# Mutating a nanobody against L-dopachrome isomerase

The target was L-dopachrome isomerase from a Lentisphaerota bacterium: MPTIQATLSRKLDTPVQEQLALDLSSATARILGKPEDYVQVVVSDGAVATFAGKRVDDSAFVRVYSIGEYKPEACKKLSAEYAAIFQKAGVAPERLYVNFCVQAGSHWGWKDQTFG

The starting binder was a 120-residue nanobody (VHH): QVQLQESGGGLVQPGGSLRLSCAASGSVSTIFMMGWYRQAPGKQREQVATILGSGGTDYADSVKGRFTISRDNAKNTVYLQMNSLKPEDTAVYYCNADAQDRDYGSVWSWGQGTQVTVSS

The predicted pose of the binder on its target:
Amino acid sequence: MPTIQATLSRKLDTPVQEQLALDLSSATARILGKPEDYVQVVVSDGAVATFAGKRVDDSAFVRVYSIGEYKPEACKKLSAEYAAIFQKAGVAPERLYVNFCVQAGSHWGWKDQTFG
Amino acid sequence: QVQLQESGGGLVQPGGSLRLSCAASGSVSTIFMMGWYRQAPGKQREQVATILGSGGTDYADSVKGRFTISRDNAKNTVYLQMNSLKPEDTAVYYCNADAQDRDYGSVWSWGQGTQVTVSS
């Protein structure tokens, strides 16, 4: 059920982008204690990004959508783990923002149903 | 935290039927999904059937048409009707739930499992 949406400023080769998505999926399932079966990762690259008022090529923004809020400890662990994963993909940790976005079960569709 | 208790496992001949039950208790609040996974010896745990808060269902291809998941919301109980059982259905069956945690977020809870053995 978590969906990780990542947007990077740097254009990545396809194998690097794929490995990034797989690493995010695995880490998220492990830290949240959830089956990876319901983890979705979507990665986009080559975005125009600024940070501190300057054009940057080593930045990323991550939105983590979930049903129900995660504990602060889980958010800290995810943020730290993501920083390490994105650093392997050339993202500076100081130019990575991670937002944790909560959805009601009734606002999360899957197939012809919702979770709420 | 939600506590899950399975029942209904046992030994059955090929082509037979079993009905598994899983009751949720404890600090039960919003349950976003409940379902069944199974694990055979030496294999990874796999999804069998899931029922969502909205009532929608999802099945593994290997059990589609043979197994039916249902839920009694008043009792916080999920059922798995297992028909036309095959030897390859032999596994420990685990109930699971993804439910709102009392402190924050949603947490997956797992039952202790119930053995299903399909053998002549």

The target site consisted of Met1, a loop spanning Gly33 to Tyr38, the stretch from Ile67 to Lys71, and the region from Gly105 to Gly116. Nearly all of it was loop, with Ile67 in a strand. Residues are numbered sequentially along each chain, without an antibody numbering scheme.

Nothing here was measured experimentally; all structures and binding effects are computational predictions. Each mutant was made from, and compared with, the best design so far, called the incumbent. The first incumbent was the starting nanobody, whose placement on the target was uncertain.

## 1. D98L

With D98L introduced in CDR3, the predicted affinity for the target fell. Leucine replaced a negative charge with a hydrocarbon side chain of similar size. Neither version had a reliable pose, so no particular contact could be blamed, and Asp98 stayed.

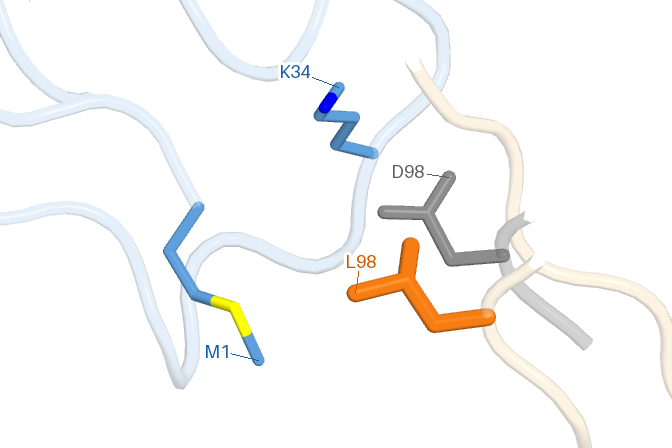
D98L near target Met1 and Lys34, with the old side chain gray, the new one orange and target residues blue. Dashes in these pictures mark polar contacts in a single prediction; only those that persist from model to model count as bonds in the text.

## 2. D98E

In silico, the D98E mutant's affinity declined relative to the incumbent. Glutamate kept the charge but carried it one carbon farther out. The pose was again unresolved, but the result suggested that charge alone was not enough here.

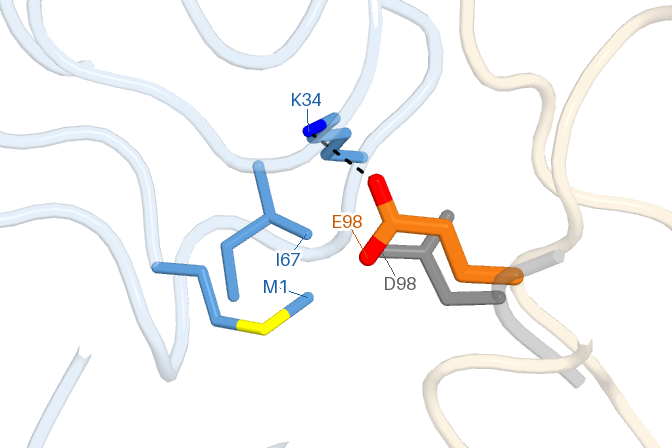
D98E beside target Met1, Lys34 and Ile67.

## 3. D98V

D98V was predicted to make the nanobody a looser partner. Valine is short, branched and uncharged, and this mutant also lacked a dependable pose. Taken together, the three substitutions suggested that both the length and the charge of aspartate mattered.

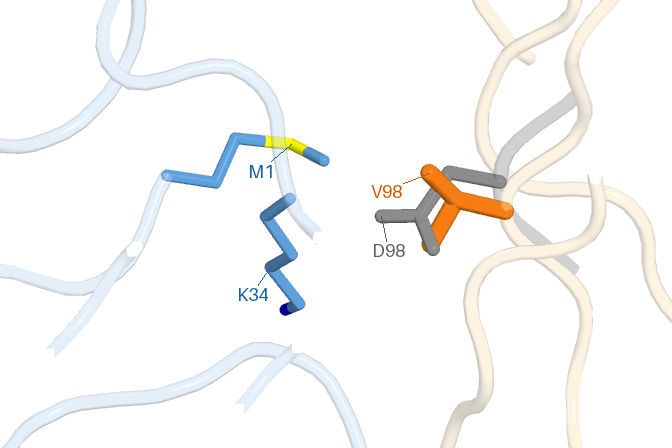
D98V with target Met1 and Lys34.

## 4. S106I

For the binder carrying S106I in CDR3, modelled association was less favorable than for the incumbent. Isoleucine added bulk and removed a hydroxyl capable of hydrogen bonding. Without a trustworthy pose, those effects could not be separated. Ser106 was retained.

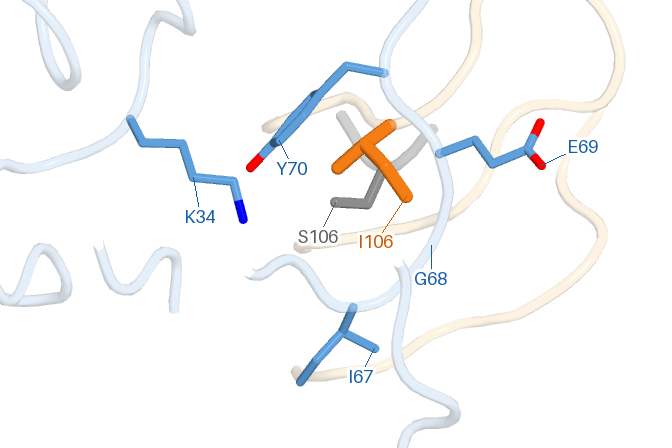
S106I alongside target Lys34, Ile67, Gly68, Glu69 and Tyr70.

## 5. F32Y

The F32Y mutation in CDR1 did essentially nothing to predicted binding. It kept the aromatic ring and added a hydroxyl at its tip. The binder's placement remained uncertain, and the mutation was not adopted.

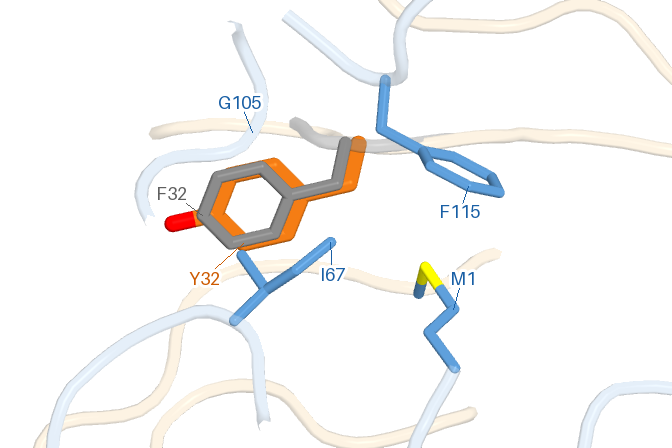
F32Y among target Met1, Ile67, Gly105 and Phe115.

## 6. L52F

With L52F in CDR2, the computed association seemed to hold. A larger, flatter hydrophobic side chain was apparently tolerated, though it produced no credible pose from which to read contacts. The incumbent kept Leu52.

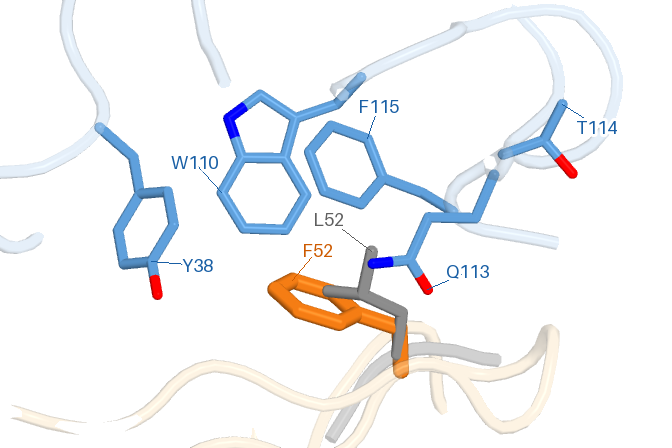
L52F near target Tyr38, Trp110, Gln113, Thr114 and Phe115.

## 7. M33F

Introducing M33F in CDR1 lowered the predicted affinity. A rigid ring may have been harder to accommodate than flexible methionine, although neither model was reliable enough to show this. The starting sequence remained the incumbent.

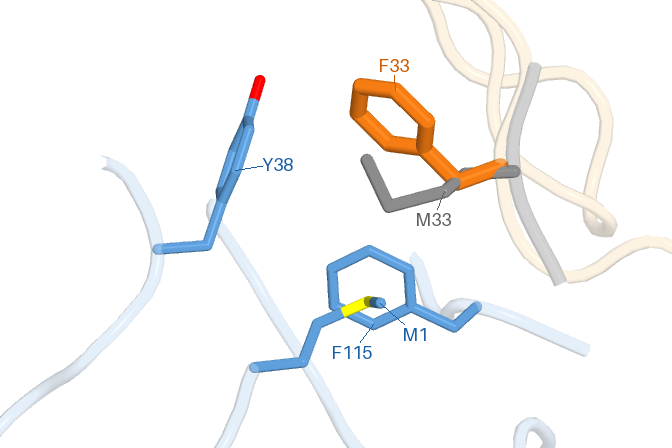
M33F with target Met1, Tyr38 and Phe115.

## 8. S29I

The S29I mutant's computed affinity improved over the incumbent, and it took over that role. The binder now had an interpretable pose, yet Ile29, in CDR1, made no consistent contact with the target. Direct contacts therefore did not explain the gain. The branched, hydrophobic side chain may have helped shape its own loop.

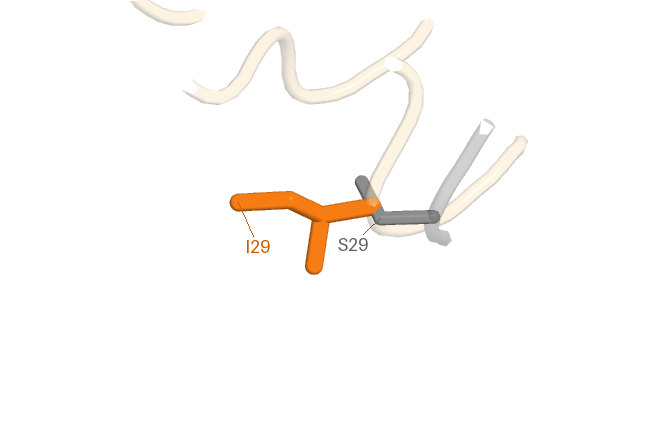
S29I, with no target residue close enough to be drawn.

## 9. M33Y

With M33Y, the nanobody was expected to be a looser partner. Binder Met33 had nestled against target Met1, Tyr38 and Phe115. Tyrosine kept the latter two contacts and added a hydrogen bond to Tyr38, but lost Met1. Together with M33F, this suggested that an aromatic ring fitted this hydrophobic patch poorly, even with an extra hydrogen bond. Met33 stayed.

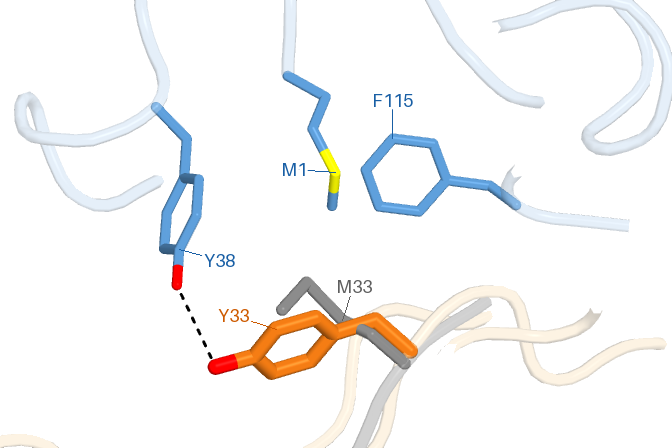
M33Y against target Met1, Tyr38 and Phe115.

## 10. M33I

For the binder carrying M33I, predicted association was on par with the incumbent. Isoleucine preserved all of methionine's contacts, with target Met1, Tyr38 and Phe115, consistent with a patch suited to aliphatic side chains. Binder framework residue Tyr37 also gained a hydrogen bond to target Asp37, without net benefit. The incumbent was unchanged.

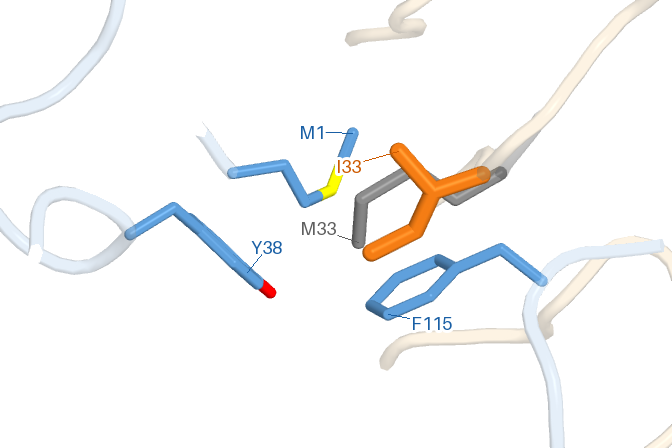
M33I beside target Met1, Tyr38 and Phe115.

## 11. W108F

The W108F mutation in CDR3 improved modelled binding and was carried forward with S29I. Binder Trp108 had rested on target Pro35 and Tyr38, whereas the smaller phenylalanine lay against Lys34 and Pro35. Proline's ring and lysine's hydrocarbon stem both offer good surfaces for an aromatic side chain.

The hydrogen bond from binder Tyr37 to target Asp37 appeared again. Since it had brought no net gain with M33I, a better fit of the smaller ring seemed the likelier explanation.

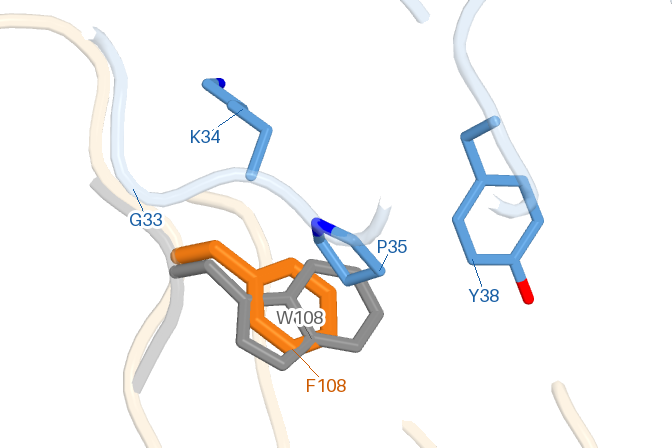
W108F by target Gly33, Lys34, Pro35 and Tyr38.

## 12. G53S

With G53S in CDR2, the computed association deteriorated sharply, and the mutation was discarded. Binder Gly53 had only grazed target Thr114, Phe115 and Gly116. Serine formed a hydrogen bond to the Phe115 backbone, but contacts shifted across the interface.

Binder Phe32 left target Gly68, binder Ser54 stopped packing against target Thr114, and binder Gln100 lost its hydrogen bond to the target Glu69 backbone. In exchange, binder Tyr37 packed against target Asp37, and binder Gly105 made a backbone hydrogen bond with Glu69. Glycine's small size or backbone freedom may have been needed to seat the binder.

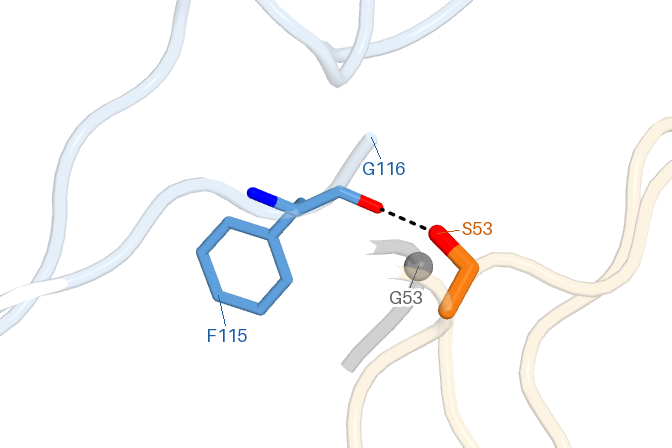
G53S next to target Phe115 and Gly116.

## 13. V28I

Once V28I was introduced in CDR1, predicted affinity rose, and this mutant became the incumbent. Neither valine nor the slightly larger isoleucine touched the target consistently, and the only change elsewhere was lost packing between binder Ser54 and target Thr114. The contacts did not account for the improvement. As at neighboring position 29, an effect on loop shape was plausible.

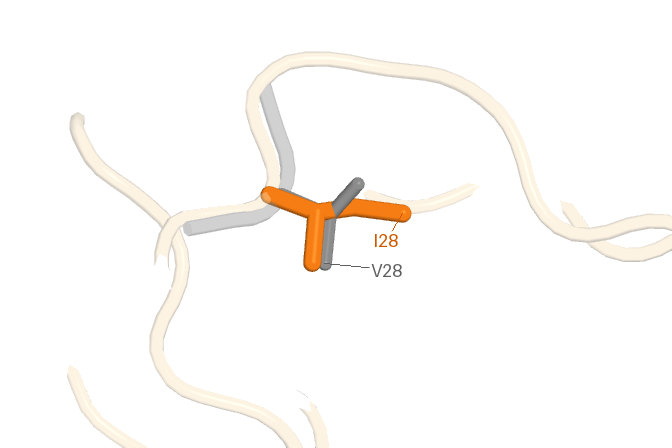
V28I, with no target residue near enough to appear.

## 14. S106W

In silico, the S106W mutant's affinity dropped far below the incumbent's. Binder Ser106, in CDR3, had hydrogen-bonded to target Lys34 and the Ile67 backbone while packing against Gly68 and Tyr70. Tryptophan kept that packing and the backbone hydrogen bond with target Glu69, and it spread over target Met1, Pro2, Lys34, Ser66 and Ile67.

However, both of serine's other hydrogen bonds disappeared, and binder Phe32 lost touch with target Gly105. Read with S106I, this suggested that a small polar side chain was worth more here than a broad hydrophobic surface. Ser106 stayed.

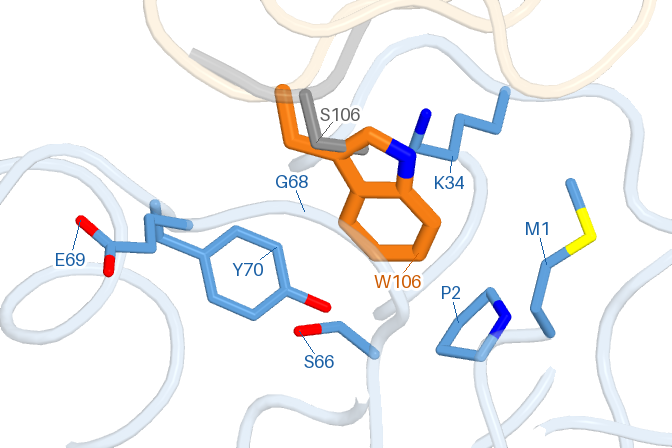
S106W amid target Met1, Pro2, Lys34, Ser66, Gly68, Glu69 and Tyr70.

## 15. G105Y

G105Y in CDR3 was predicted to loosen the partnership and was not kept. Binder Gly105 had lightly brushed target Glu69 and Lys71, whereas tyrosine lay along Glu69, Tyr70, Lys71 and Pro72. Binder Tyr37 and Trp110 also gained packing against target Pro35, and that tryptophan hydrogen-bonded to the target Gly33 backbone.

Meanwhile, binder Phe32 left target Gly105, binder Thr57 lost its backbone hydrogen bond to target Gln113, and binder Gln100 lost its bond to the Glu69 backbone. The ring may have tilted the nanobody away from more valuable contacts.

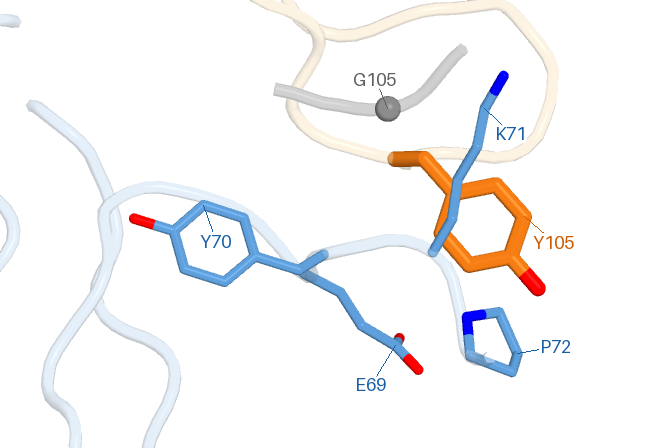
G105Y along target Glu69, Tyr70, Lys71 and Pro72.

## 16. F108W

For the binder carrying F108W, which restored the original CDR3 residue, modelled association was disfavored relative to the incumbent. Tryptophan kept phenylalanine's contacts with target Lys34 and Pro35 and reached Tyr38 too, but binder Phe32 lost contact with target Gly105. The larger ring apparently gained surface at the expense of overall fit, so Phe108 stayed.

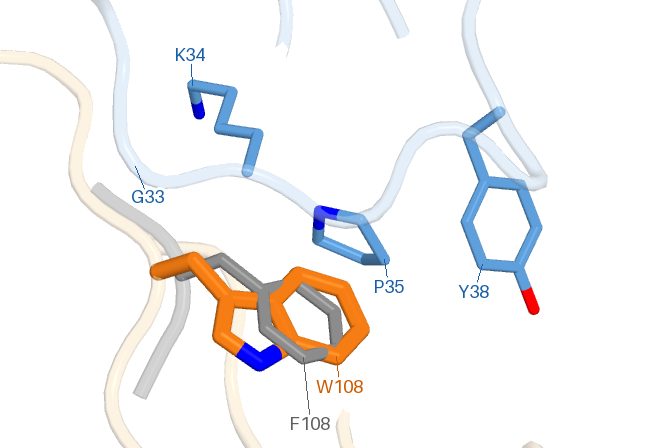
F108W near target Gly33, Lys34, Pro35 and Tyr38.

## The resulting design

The best design combined V28I, S29I and W108F. Its predicted binding was far better than that of the starting nanobody, although its interface was modelled with only moderate confidence.

Its sequence was: QVQLQESGGGLVQPGGSLRLSCAASGSIITIFMMGWYRQAPGKQREQVATILGSGGTDYADSVKGRFTISRDNAKNTVYLQMNSLKPEDTAVYYCNADAQDRDYGSVFSWGQGTQVTVSS

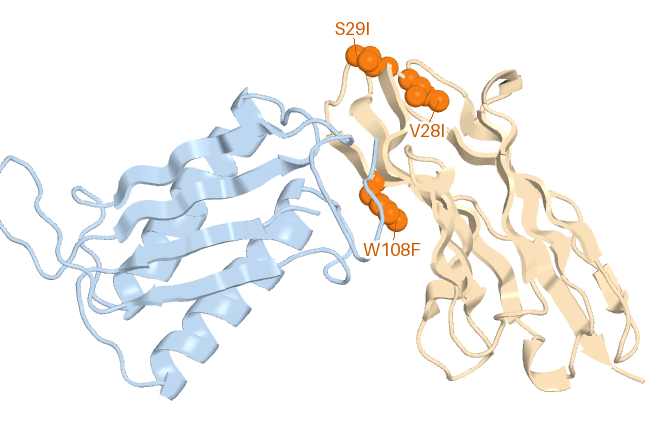
The final complex, with the target pale blue, the binder pale orange and the side chains changed by V28I, S29I and W108F as orange spheres.

## What this target wanted from a binder

The predictions favored hydrophobic side chains of suitable size. Binder position 33 needed an aliphatic residue, methionine or isoleucine, against target Met1, Tyr38 and Phe115. Position 108 preferred phenylalanine against target Lys34 and Pro35. Binder Phe32 covered target Ile67, Gly68 and Gly105, and binder Leu52 met target Trp110, Gln113 and Phe115; these positions tolerated tyrosine and phenylalanine, respectively, though only in uncertain poses. Isoleucines at 28 and 29 helped without steady target contact.

Short polar residues were favored around target Lys34. Binder Asp98 formed a salt bridge with it while touching target Met1, which may explain why uncharged or longer replacements fared worse. Binder Ser106 bridged Lys34 and the target backbone at Ile67 and Glu69.

Other modelled polar contacts were never tested by mutation. Binder Tyr37 hydrogen-bonded to target Asp37 and Tyr38, and binder Asp58 formed a salt bridge with target Lys111. Binder Ser54, Thr57 and Gln100 hydrogen-bonded to target Thr114, Gln113 and Glu69, respectively.

The predictions argued against aromatic rings at binder position 33, tryptophan at 108, bulk at 106, and replacing the binder's glycines at 53 and 105. New local contacts were a poor trade when they displaced established ones.